Student: This site mixes greasy side chains with an arginine-rich strand, so a binder has to cover nonpolar surface while accommodating charges and backbone hydrogen bonds. The target is a MaoC/PaaZ C-terminal domain-containing protein from an unclassified Aeromicrobium, possibly just one domain of it.

The target sequence is MPDLDGTWSWMPDAGDPRRYAEISHDASGIHLDDELARREGLPGVILHGMHVFGQVVSILDRESGGAPLSRVRVRFAGVAVPEATIDVTCADGGAGVTFTAQQRERQVLRAGWATFDDGRPEDA

The starting 64-residue minibinder is QEEEEEEGELELDIRIRRGDDDDDDPRRVLSLLSSAPDAPPPPGVLRVTLTPAQLRAIAAPFLR

This is the structural model for those sequences.
Amino acid sequence: MPDLDGTWSWMPDAGDPRRYAEISHDASGIHLDDELARREGLPGVILHGMHVFGQVVSILDRESGGAPLSRVRVRFAGVAVPEATIDVTCADGGAGVTFTAQQRERQVLRAGWATFDDGRPEDA
Amino acid sequence: QEEEEEEGELELDIRIRRGDDDDDDPRRVLSLLSSAPDAPPPPGVLRVTLTPAQLRAIAAPFLR
């Protein structure tokens, strides 16, 4: 089993929401227009939730020592903004890895769970 | 201030299985994950099975 106990951090760039919108075809104004996002009650433009999730997947995949992911489960607990650090904390959960993601004091992802395929078939 | 209401959060549950690797277009994969055209996904549980290539596609701008 990979040893993924730890915290990893990155700072999303101000251009990340536009870049992700182009790839995802999710060009909703809450990701691209500060004033619209604030009108919706948000702190300004927010990252796509799938962008934050994708970064977590990248971390899990990179730090696993080559073991491929077999399942990832998570709850989207809050929004994240560009230009502020996001911290992902992972812990050994026995059969898998638990994880959360926070930005400052706000939870972004919670109840994260990931398992890895060691090449054996699963029975269900 | 008011407590945030955390009920109604979206849970995403992805299983990764080998399959056809040619279907890794991030636009197609993300459209499978978003059934609403212009809103955040509704609260509930979204369960989906992806190939490893499809999973990489949703993270592609930030895996490299």
């Amino acid at each position: 089993m990979p040893d993924l106990d730890g915290t990893w951090s990155w700072m999303p760039d101000a251009g990340d929401p536009r870049r992700y919108a182009e790839i995802s075809h999710d060009a909703s104004g809450i990701h691209l227009d500060d004033e619209l996002a604030r009108r919706e009650g948000l702190p300004g433009v927010i990252l796509h939730g799938m962008h934050v999730f994708g970064q977590v997947v990248s971390i899990l995949d990179r730090e696993s020592g080559g073991a491929p992911l077999s399942r990832v489960r998570v709850r989207f607990a809050g929004v994240a903004v560009p230009e502020a650090t996001i911290d992902v904390t992972c812990a050994d959960g026995g059969a898998g890895v638990t994880f959360t993601a926070q930005q400052r004091e706000r939870q972004v992802l919670r109840a994260g769970w990931a398992t890895f395929d060691d090449g054996r078939p699963e029975d269900a | 201030q008011e407590e945030e209401e955390e009920e109604g959060e979206l849970e995403l549950d992805i299983r990764i299985r080998r399959g056809d690797d040619d279907d890794d277009d991030p636009r197609r994969v993300l459209s499978l994950l978003s059934s609403a055209p212009d809103a955040p996904p509704p609260p509930g549980v979204l369960r989906v099975t992806l190939t490893p290539a499809q999973l990489r596609a949703i993270a592609a701008p930030f895996l490299r």

How does it sit?

Tutor: Its first strand pairs with the target's backbone from Ser70 to Phe76, while two helices and a loop cover the neighbouring helical surface. All the structures and outcomes here are computed predictions, untested by experiment. Each round is compared with the best design so far.

Student: What happens with glutamate in place of Arg27, which rests against the target's His25 from the binder's first helix?

Tutor: The prediction is essentially unchanged, so arginine stays. Glutamate also rests on His25, suggesting that the sign of the charge matters little here.

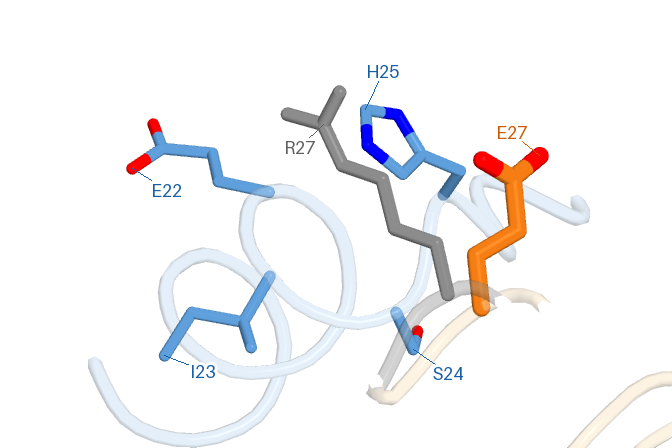
Glutamate in place of Arg27 near target Ser24 and His25, with the old side chain gray, the new one orange and target residues blue. Only one of the repeated predictions is pictured each time, with dashes for its possible hydrogen bonds; the text follows the consensus of the predictions, so the two can differ.

Student: And glutamine in place of Glu6, a binder loop residue that only grazes the target's Arg110?

Tutor: It makes no real difference and is not kept. Glutamine has no lasting contact, and the original one was probably too faint to matter.

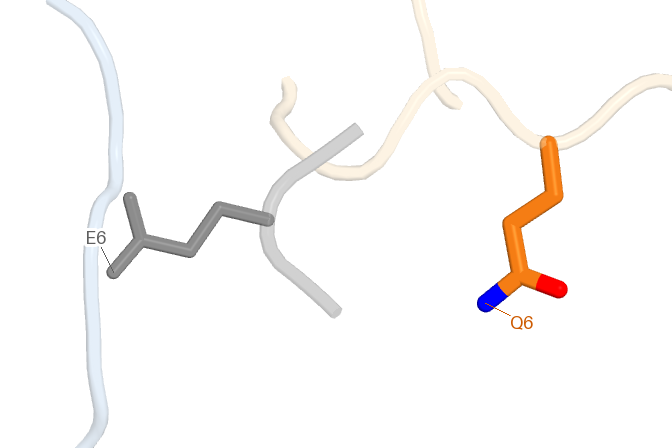
Glutamine in place of Glu6, with no target residue close enough to draw.

Student: The binder's strand residue Ile16 lies against target Leu69, Ser70 and Arg71, and shares a backbone hydrogen bond with Ser70. What about alanine in place of Ile16?

Tutor: That brings a large predicted loss, with no reliable binding pose. Alanine has the same backbone groups, so the likely cause is the missing side-chain bulk.

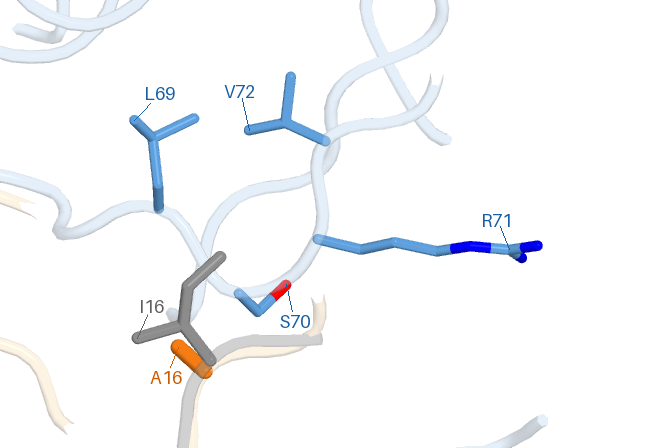
Alanine in place of Ile16, beside target Leu69, Ser70 and Arg71.

Student: Back at the contact with target His25, how does valine in place of Arg27 fare?

Tutor: The predicted loss is large, and the binder cannot be placed with confidence. Arginine and glutamate are both long, polar and comfortable in helices. Short, branched valine may suit the helix or its surroundings poorly, though no contacts establish that.

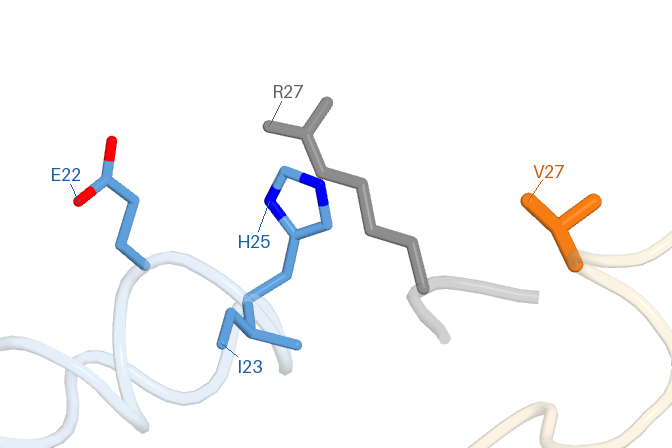
Valine in place of Arg27, near target Ile23 and His25.

Student: What about glutamate in place of Ile16, at the contact with target Leu69, Ser70 and Arg71?

Tutor: It gives a predicted loss. Glutamate finds no stable partner, and the pose shifts. The binder's Glu7 takes over from Glu9 at target Ala77 and Arg110, and the binder's Leu10 loses its backbone bond to target Phe76. A charge seems a poor substitute for nonpolar packing, even with an arginine nearby.

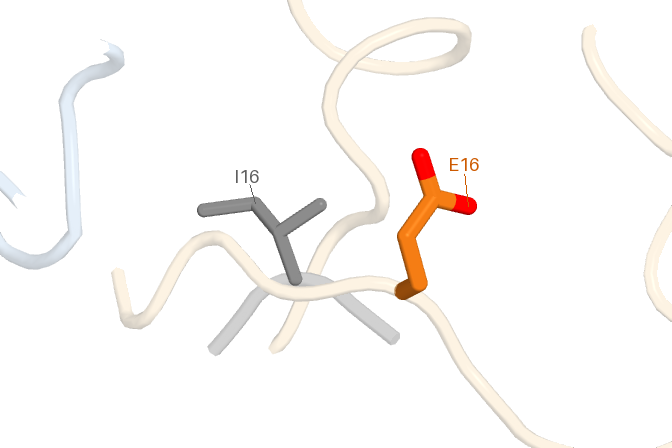
Glutamate in place of Ile16, with no target residue within drawing range.

Student: Then phenylalanine in place of Ile16, facing those same three target residues?

Tutor: A large predicted loss follows, and no convincing pose emerges. Being hydrophobic is apparently not enough, and the ring may be too big or the wrong shape. Isoleucine stays.

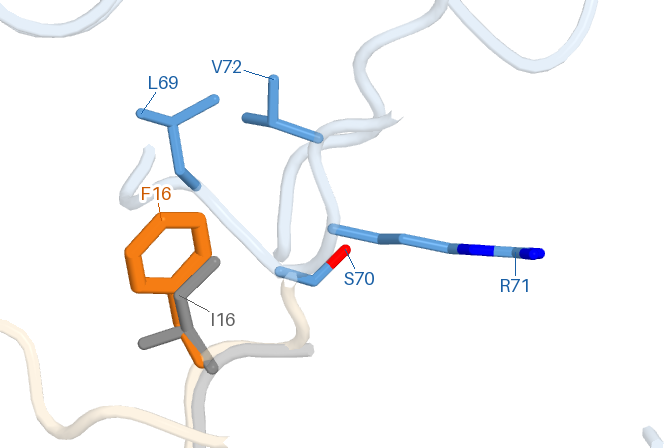
Phenylalanine in place of Ile16, alongside target Leu69 to Val72.

Student: Pro37, in the binder's first helix, has no lasting target contact. What does alanine in place of Pro37 do?

Tutor: It produces a predicted gain and is carried forward. Alanine touches the target's Phe76. Along the same helix, Ser31 now hydrogen-bonds to the backbone of target Ser24, while Ser34 bonds to target Asp26 and meets Met50. Proline lacks the backbone hydrogen that a regular helix needs, so removing it plausibly lets this stretch settle against the target.

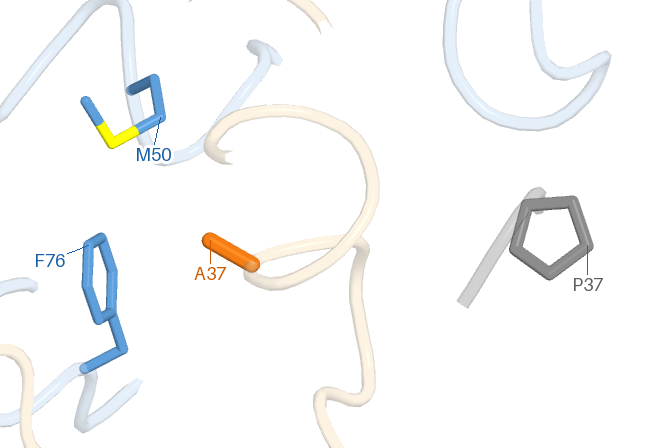
Alanine in place of Pro37, near target Met50 and Phe76.

Student: With that alanine against target Phe76, what about serine in place of Ala37?

Tutor: The result is level, and alanine is retained. Serine still touches Phe76, although a salt bridge between binder Arg18 and target Asp117 disappears. Either small residue seems to fit, consistent with the earlier benefit coming from the removal of proline.

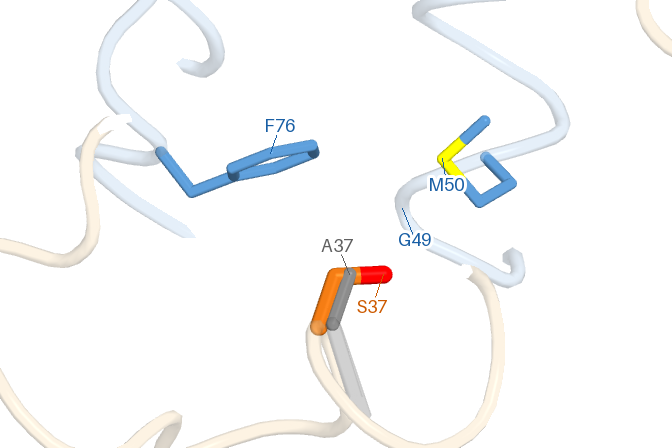
Serine in place of Ala37, with target Gly49, Met50 and Phe76.

Student: In the binder's second helix, Ile58 leans on the target's Met50. How about phenylalanine in place of Ile58?

Tutor: That is a predicted loss. The ring still meets Met50 but adds no partner, so its bulk may be awkward here. The bridge from binder Arg18 to target Asp117 goes again, but it also went in the previous round without harm, making it a weak explanation.

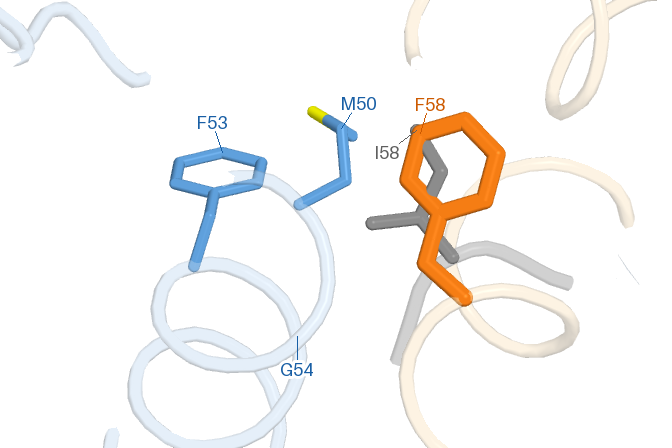
Phenylalanine in place of Ile58, near target Met50, Phe53 and Gly54.

Student: Just beyond that helix, the binder's Ala60 only brushes target Ser58. What comes of tyrosine in place of Ala60?

Tutor: This mutation earns a predicted gain and joins the best design so far. Tyrosine lies against target Ser58 and Asp61 and hydrogen-bonds to Asp61, while the binder's Phe62 picks up target Arg19. A ring bearing a hydroxyl probably suits this polar patch because it both covers surface and offers the carboxylate a donor.

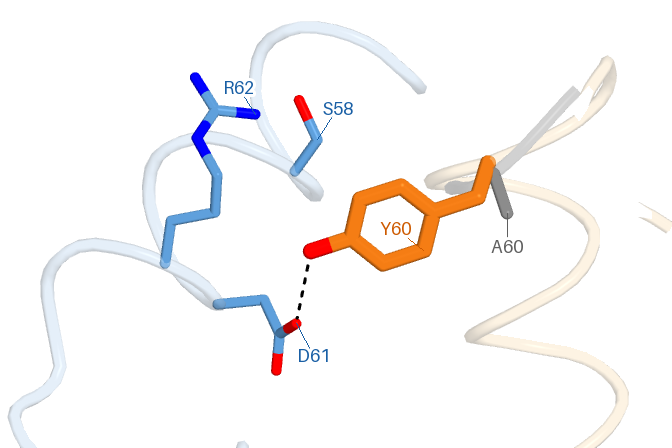
Tyrosine in place of Ala60, with target Ser58, Asp61 and Arg62.

Student: And valine in place of Ile16, which still contacts target Leu69, Ser70 and Arg71?

Tutor: The prediction holds steady, so isoleucine remains. Valine gives up Arg71 but keeps Leu69, Ser70 and the backbone bond. Taken with alanine, glutamate and phenylalanine, this suggests a need for a medium-sized, nonpolar residue branched close to the backbone, a shape that also favors strands.

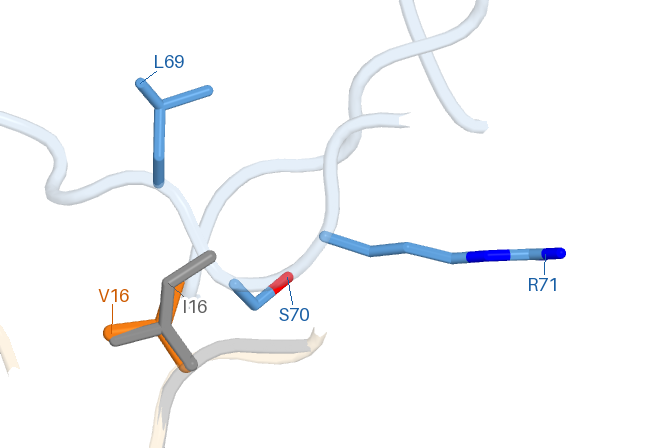
Valine in place of Ile16, beside target Leu69, Ser70 and Arg71.

Student: Next door, the binder's Arg15 lies against target Arg71, positive beside positive. What about leucine in place of Arg15?

Tutor: There is no appreciable change, and it is not adopted. Leucine removes the like-charge pairing but also the packing on Arg71, and merely skims target Ser70. The effects may cancel, or both may be small.

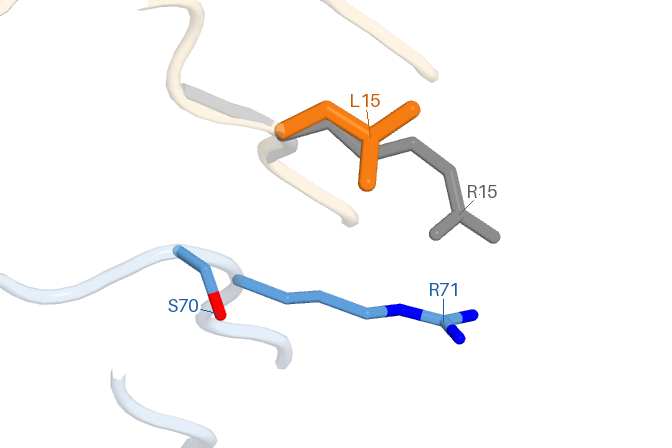
Leucine in place of Arg15, near target Ser70 and Arg71.

Student: The binder's loop residue Leu10 meets target Phe76 through its side chain and a backbone hydrogen bond. How does alanine in place of Leu10 do?

Tutor: It comes out about even, and leucine stays. The packing on Phe76 goes, the backbone bond survives, and the binder's Ala37 gains contact with target Gly49. This position seems to depend little on its side chain.

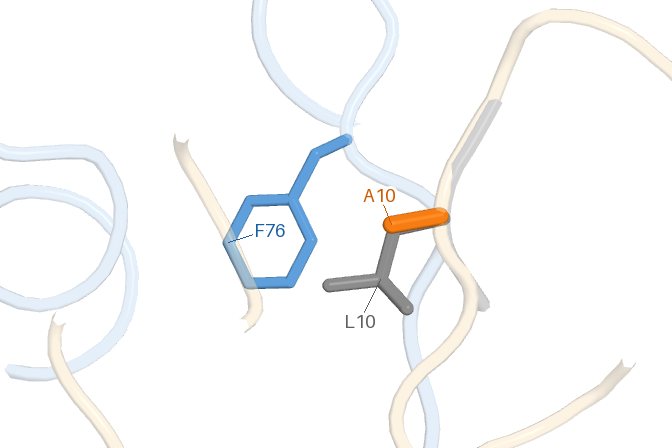
Alanine in place of Leu10, next to target Phe76.

Student: What about histidine in place of Leu30, which sits against target Ile23 and Ser24 from the binder's first helix?

Tutor: Here the predicted loss is large. Histidine touches target Tyr20 and Ser24, but the binder's Ser31 and Ser34 lose their hydrogen bonds to target Ser24 and Asp26. The flat, polar ring probably seats the helix differently, at a cost to its neighbours.

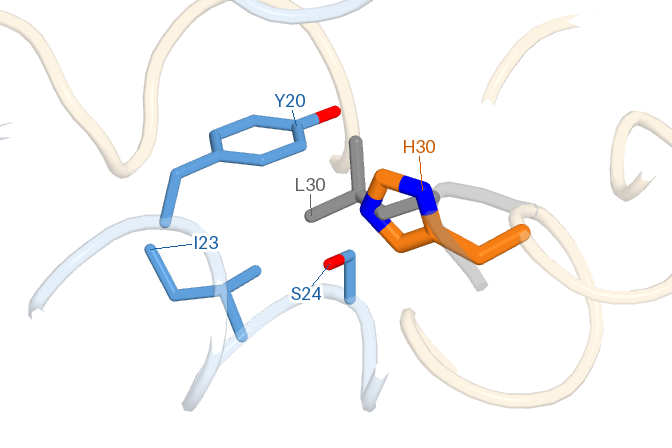
Histidine in place of Leu30, with target Tyr20, Ile23 and Ser24.

Student: The binder's Ser31 hydrogen-bonds to the backbone of target Ser24. What happens with threonine in place of Ser31?

Tutor: It causes a large predicted loss and leaves no trustworthy pose. Threonine keeps the hydroxyl, but its extra methyl may crowd a close approach or strain the helix.

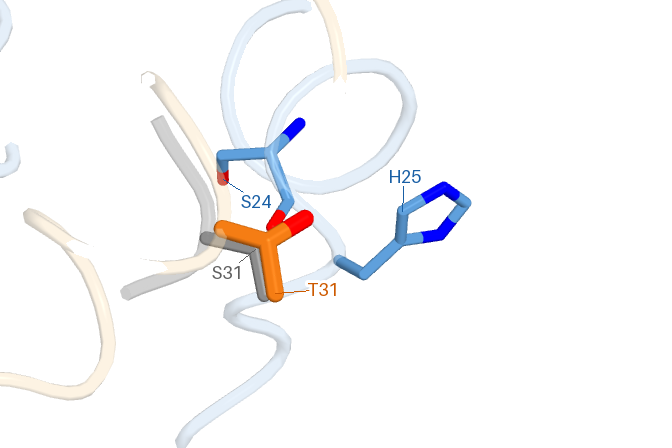
Threonine in place of Ser31, near target Ser24 and His25.

Student: And tyrosine in place of Glu5, a binder loop residue with no regular target partner?

Tutor: The outcome barely moves, so glutamate is kept. Tyrosine finds no partner either. Elsewhere, binder Arg18 touches target Asp117, and binder Glu9 loses its salt bridge to target Arg75. A ring appears to add little without a surface to settle on.

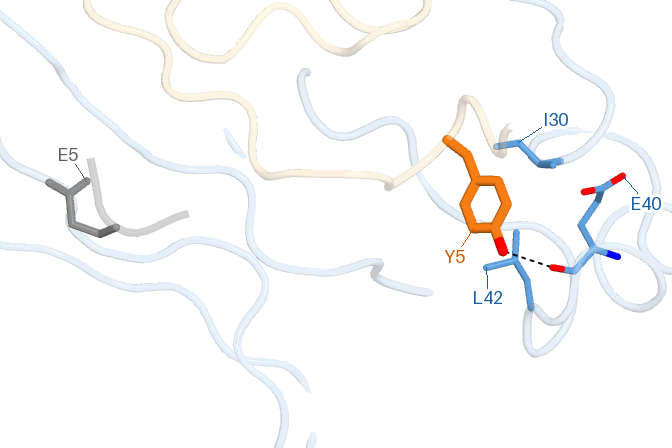
Tyrosine in place of Glu5, with target Ile30, Glu40 and Leu42.

Student: The binder's Pro40, in the loop after the first helix, also lacks a lasting contact. What about arginine in place of Pro40?

Tutor: It yields a predicted gain and is kept. The contacts do not explain why, since arginine has no stable target partner and the binder's Leu30 even loses touch with target Ile23. An effect on loop shape or overall charge is only a guess.

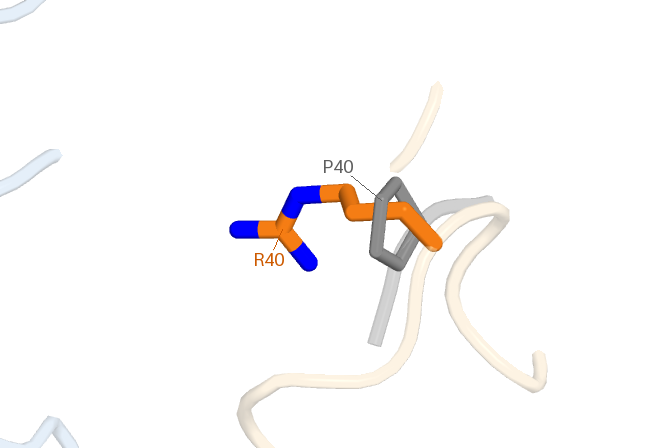
Arginine in place of Pro40, with no target residue near enough to show.

Student: Which design comes out best overall?

Tutor: The one with alanine in place of Pro37, tyrosine in place of Ala60 and arginine in place of Pro40. It shows a large predicted gain over the start, and its interface is modelled with confidence.

Its sequence is QEEEEEEGELELDIRIRRGDDDDDDPRRVLSLLSSAADARPPPGVLRVTLTPAQLRAIAYPFLR

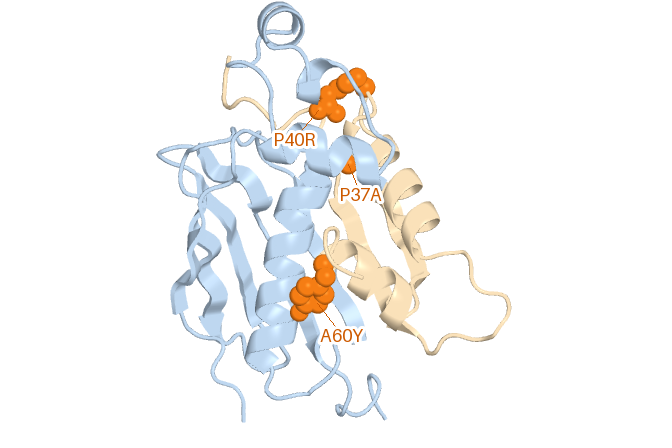
The final complex, with the target pale blue, the binder pale orange and side chains that differ from the start as orange spheres.

Student: So what does this target want from a binder?

Tutor: The predictions favor strand pairing, with binder residues 10, 12, 14 and 16 bonded to the backbone of target Phe76, Val74, Val72 and Ser70. Position 16 does best as isoleucine or valine, while positions 10 and 15 tolerate change. The binder's Leu12 and Ile14 pack against target Phe53, and its Glu9, Glu11 and Asp13 pair with target arginines, though none of these five is varied.

In the binder's first helix, the predictions favor a long polar residue at 27, leucine at 30, serine at 31 and a small residue other than proline at 37, with Ser34 reaching target Asp26. Further along, they prefer arginine at 40 for unclear reasons, isoleucine at 58 against target Met50, and tyrosine at 60 bonding to target Asp61.

They argue against shrinking position 16 to alanine or giving it a negative charge, against phenylalanine at 16 or 58, histidine at 30, and branching near the backbone at 27 or 31. The same branching that appears to suit the strand fares badly at those two helical positions.